Designing a minibinder against a bacterial RelE/ParE family toxin

The site on this type II toxin-antitoxin system toxin posed a mixed chemical problem. A strand offered backbone hydrogen bonds, while the neighboring helices interspersed nonpolar patches with charged side chains, which are costly to bury without partners. All structures and binding outcomes here were computed, not measured.

Target sequence: MRYEVVITRSAERELKSLSVAVAQRIGDRLRALANGQHPGQARRLKGSANFRLRVGDYRVIYTVEDQSRRVTILAIGHRRDVYKDR

Starting 92-residue binder: EIKIFEVYFPNGAYALIFAEDKDDEPFIMFYVSLKYEDKIKEALKKYDGYDILYLKSESGYIIVMISALSKEEFKSLKEKIIEILKAIIEEQ

Each design was compared with the reference, the best design up to that point. Substitutions always refer to the binder.

S57Y versus the reference: the predicted advantage went to the reference. Ser57, on binder strand 4, had hydrogen-bonded to target Glu12, and the variant had no reliable pose. A bulky ring probably could not fit where the small hydroxyl had.

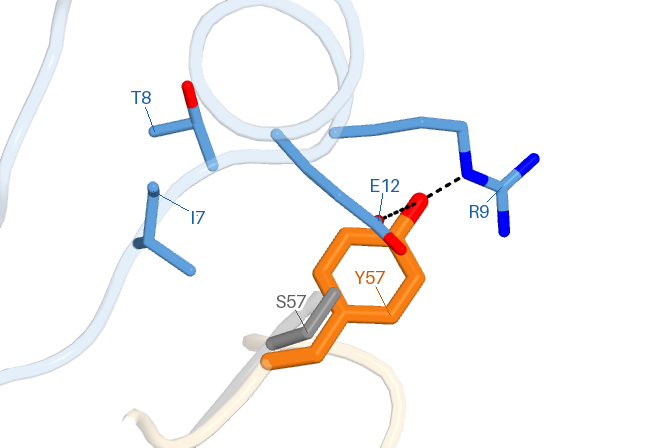
S57Y near target Ile7, Thr8, Arg9 and Glu12, with the old side chain gray, the new one orange and target residues blue. Throughout, dashed lines are the polar contacts of just the one model drawn; the description keeps to bonds found in a majority of the models.

The bottom line on F18Y+F27Q was essentially unchanged predicted binding. Both phenylalanines, on strands 2 and 3, had covered target Val20, and Phe27 also met target Gln24. The more polar variant could not be placed confidently, so the tie said little about its contacts.

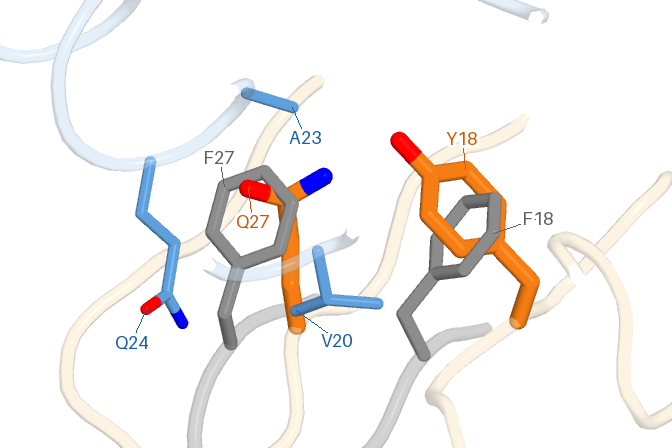
F18Y and F27Q beside target Val20, Ala23 and Gln24.

For M65Q+A68D, the computed consequence for complex formation was a loss. Met65 on strand 5 had lain against target Gly27, while loop residue Ala68 had no lasting contact. The pose became uncertain. An amide may cover glycine poorly, although the added charge could also have been responsible.

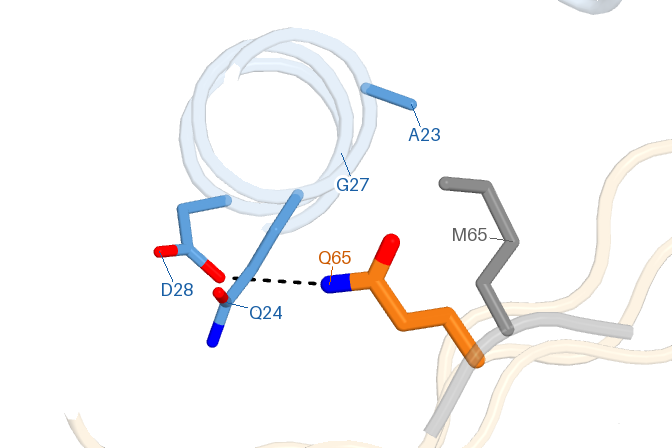
M65Q with target Ala23, Gln24, Gly27 and Asp28.

The affinity predicted for K56R+S67W roughly equaled that of the reference. On strand 4, arginine kept lysine's salt bridge to target Glu4 and its backbone bonds to Val5 and Ile7. On strand 5, tryptophan traded serine's hydrogen bond with target Arg31 for packing against Gln24, Gly27 and Arg31. Binder Tyr14 also reached target Lys16, but the extra contacts brought no net benefit.

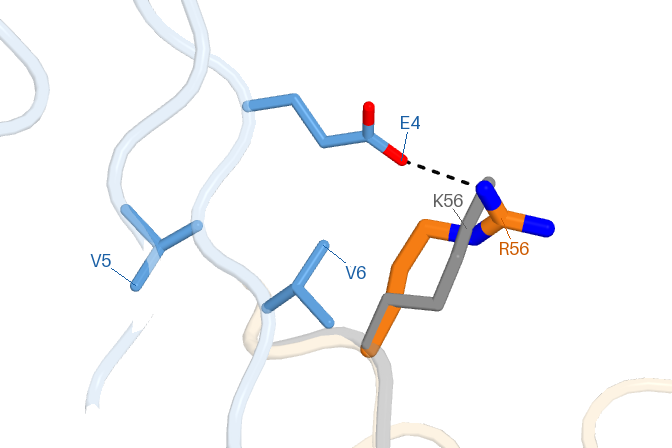
K56R alongside target Glu4, Val5 and Val6.

F27H against the reference was a predicted tie. Histidine preserved the ring's packing on target Val20 and Gln24, adding hydrogen bonds to the Val20 backbone and to Gln24. These perhaps only repaid the cost of removing water from a polar ring.

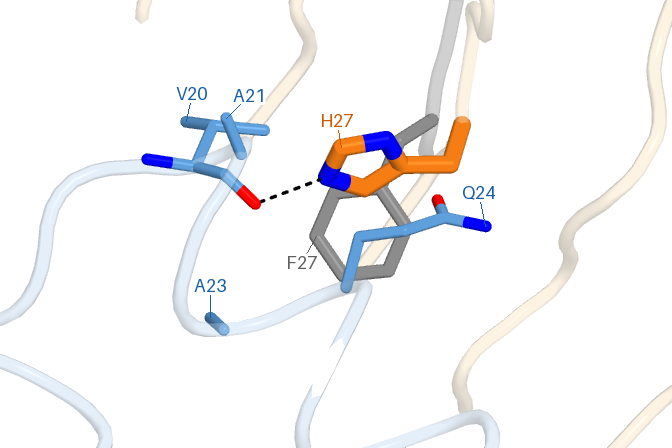
F27H near target Val20, Ala21, Ala23 and Gln24.

L55Q came down to poorer predicted binding. Leu55 on strand 4 had nestled against target Val5 and Leu30, and with glutamine no dependable arrangement emerged. This hydrophobic patch likely offered the amide no partner.

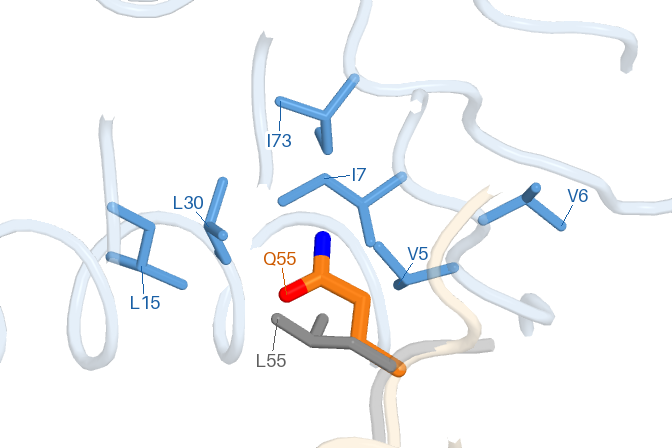
L55Q, overlaid on the earlier pose, among target Val5, Ile7, Leu15 and Leu30.

E20I+I63N meant a loss in modelled complex formation. Glu20 on strand 2 had only grazed target Ala21, whereas Ile63 on strand 5 had packed against target Glu12. The variant's placement was unresolved. Losing isoleucine's nonpolar bulk was a plausible cause, but neither substitution was tested alone.

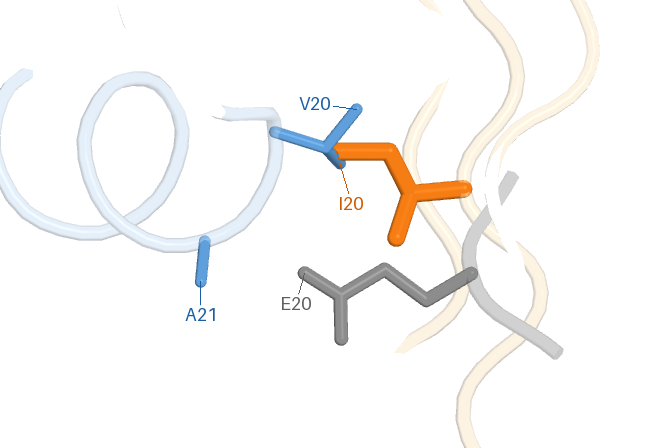
E20I, overlaid on the earlier pose, near target Val20 and Ala21.

The expected affinity of F18I+F27L+M29I+L53A trailed that of the reference. The design removed the rings over target Val20 and shortened Leu53 on strand 4, which had spanned target Gly27, Leu30 and Arg31. Met29 on strand 3 had made no consistent contact. No convincing pose remained, possibly because smaller side chains left gaps.

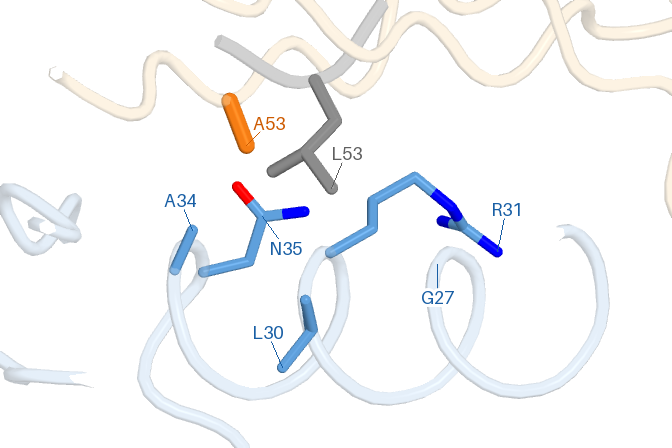
L53A opposite target Gly27, Leu30, Arg31 and Ala34.

Between F18G+S59K and the reference, the prediction favored the reference. Glycine removed the ring on target Val20 and may have loosened strand 2. Lysine replaced a loop serine that had hydrogen-bonded to target Glu12. Despite the complementary charge, the complex could not be modelled with confidence.

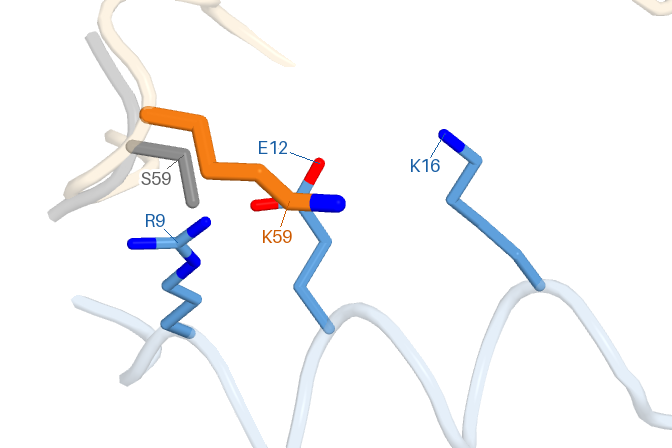
S59K near target Arg9, Glu12 and Lys16.

The verdict on E25K+S67W was greatly improved predicted binding, and this design became the reference. Loop residue Glu25 had hardly reached target Gln24, whereas Lys25 formed a backbone hydrogen bond with it. Trp67 gave up serine's bond to target Arg31, lay across Gly27, Asp28 and Arg31, and hydrogen-bonded to Asp28. Binder Met29 also gained contact with target Ala23. Glycine's lack of a side chain plausibly left room for the broad ring. However, S67W had only tied when paired with K56R, so the credit belonged to the combination.

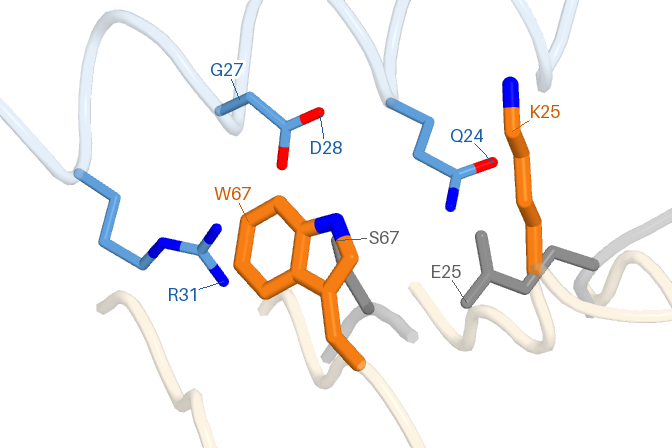
E25K and S67W with target Gln24, Gly27, Asp28 and Arg31.

I4E+D23E+Y31F+K56R produced a further computed gain in complex formation and was carried forward. Position 4 on strand 1 and position 23 in a loop had no persistent target contact before or after. Arg56 retained the salt bridge and strand pairing. On strand 3, Tyr31 had packed on target Lys16 in the reference, and Phe31 met both Lys16 and Glu12. The ring may have settled better on their aliphatic stems without its hydroxyl, but its contribution was not isolated.

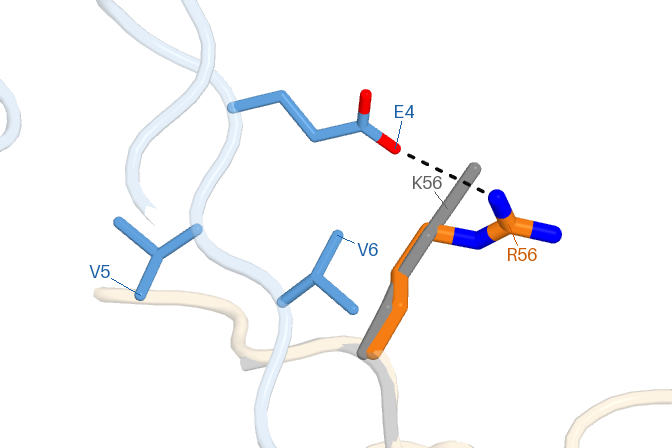
K56R next to target Glu4, Val5 and Val6.

The predicted affinity of K22L+D51P exceeded that of the reference, which it replaced. Both positions lay in loops. Lys22 had made no regular contact, while Leu22 packed on target Ala21 and Gln24. Pro51 stayed against target Arg31 but gave up aspartate's salt bridge. Elsewhere, binder Leu53 gained packing on target Gly27, Arg56 packed on Glu4 and Ser59 bonded to Arg9, while Trp67 lost its bond to Asp28. Added packing, and perhaps a stiffer loop, seemed to outweigh the lost polar interactions.

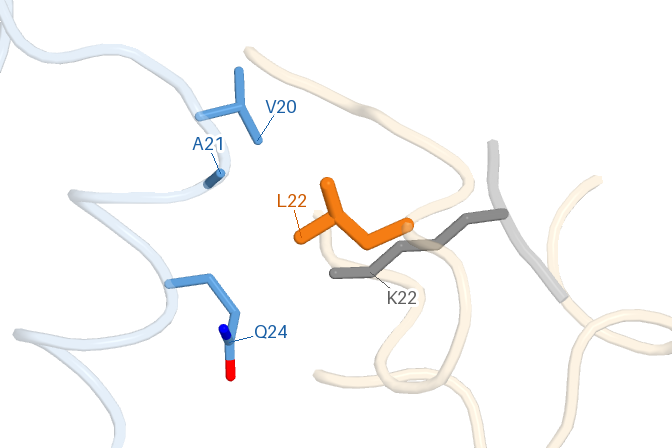
K22L beside target Val20, Ala21 and Gln24.

L53Y+S59R versus the reference gave the reference a large predicted advantage. Leu53 had fitted against target Gly27, Leu30 and Arg31, and Ser59 had bonded to target Arg9 and Glu12. No credible pose was found. Tyrosine may have crowded the helix, or arginine may have been repelled by Arg9.

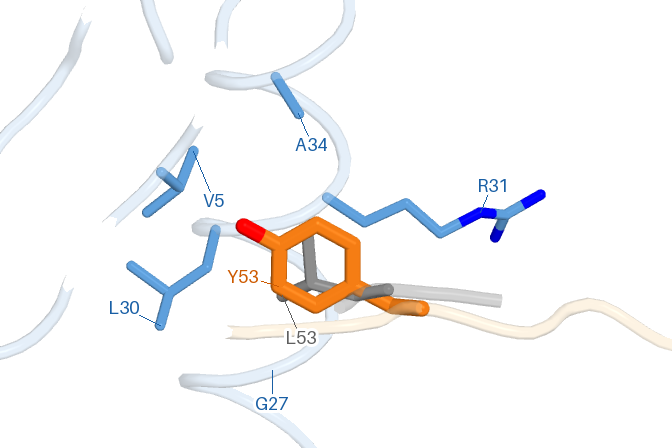
L53Y among target Val5, Gly27, Leu30, Arg31 and Ala34.

The net result of L16F+F31V was weaker predicted binding. Phe16 on strand 2 lost leucine's contact with target Lys16, and Val31 only brushed target Glu12 and Lys16. Binder Ile63 gained contact with Glu12, but Phe27 left target Ala23, Met29 left Leu15, and Ser59 lost its bond to Arg9. Relocating the ring apparently did not preserve the fit.

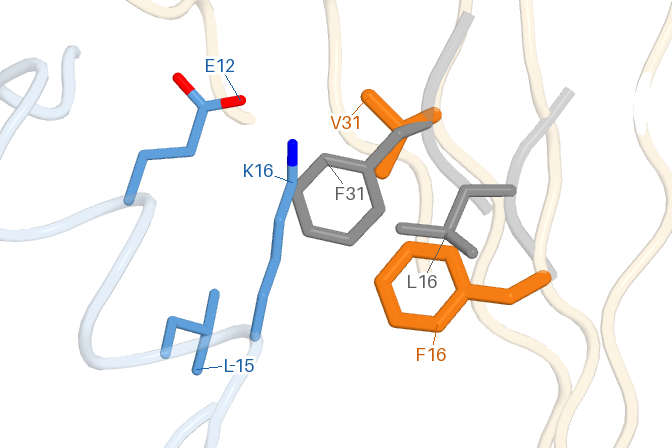
L16F and F31V facing target Glu12, Leu15 and Lys16.

With P51W+E58L+S59Y+I63Y, modelled complex formation suffered a large loss. Trp51 still met target Arg31. Loop residue Glu58 had backbone-bonded to target Ile7 and packed on Thr8, but Leu58 touched only Val6. Tyr59 replaced serine's hydrogen bonds with packing on target Arg9. Tyr63 exchanged contact with target Leu15 for a hydrogen bond to Glu12 and packing on Glu12 and Lys16. Binder Glu20, Phe27 and Met29 also lost contacts, suggesting that the added bulk had shifted the binder and frayed the strand pairing.

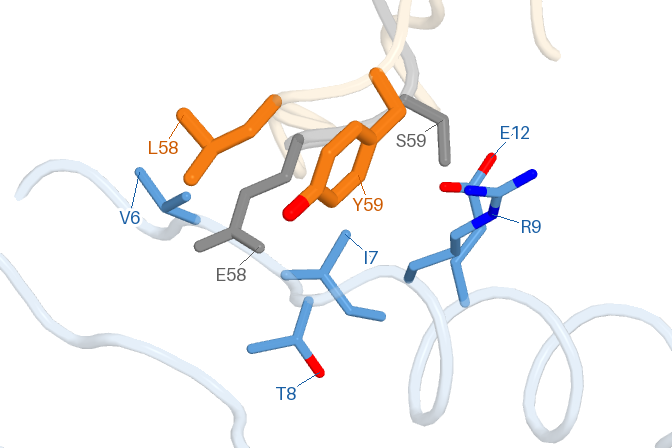
E58L and S59Y along target Val6, Ile7, Thr8, Arg9 and Glu12.

The affinity computed for I2E surpassed that of the reference, and the substitution was kept. Ile2, in the terminal loop, had scarcely touched target Val20, and Glu2 made no sustained contact. The contacts did not explain the gain.

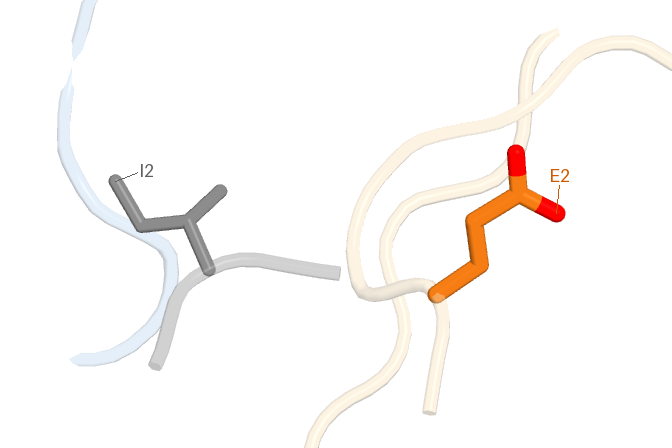
I2E, with the old binder overlaid on the new pose and no target residue close enough to draw.

This design was the best overall, carrying I2E+I4E+K22L+D23E+E25K+Y31F+D51P+K56R+S67W. It had a confidently modelled interface and was predicted to bind far better than the starting binder.

Final sequence: EEKEFEVYFPNGAYALIFAEDLEDKPFIMFFVSLKYEDKIKEALKKYDGYPILYLRSESGYIIVMIWALSKEEFKSLKEKIIEILKAIIEEQ

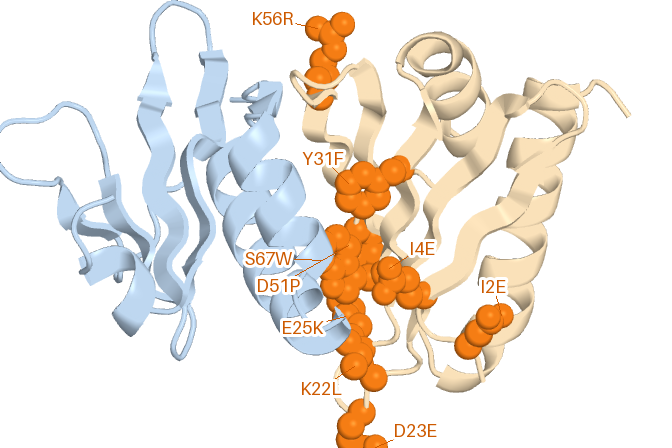
The final complex, with the target pale blue, the binder pale orange and side chains that differ from the start as orange spheres.

The predictions favored a binder that paired with the target's strand and covered the adjacent helices with closely fitted side chains. Binder positions 56 and 58 supplied backbone bonds to target Val5 and Ile7, with lysine or arginine at 56 meeting Glu4. Small hydroxyls at 57 and 59 suited target Glu12. Nonpolar Leu55 covered target Val5 and Ile7, while Leu53, Met65 and Trp67 surrounded target Gly27, with Pro51 against Arg31. Rings at binder positions 18, 27 and 31, supported by Leu16, Leu22 and Met29, covered the target from Glu12 to Gln24, and histidine was tolerated at 27.

The clearest things to avoid were a bulky ring at 57 and a polar amide at 55, each tested alone. Combined substitutions also cautioned against enlarging Ser59, resizing Leu53, shrinking Phe31 or putting amides at 63 and 65. Extra hydrogen bonds did not by themselves guarantee better predicted binding.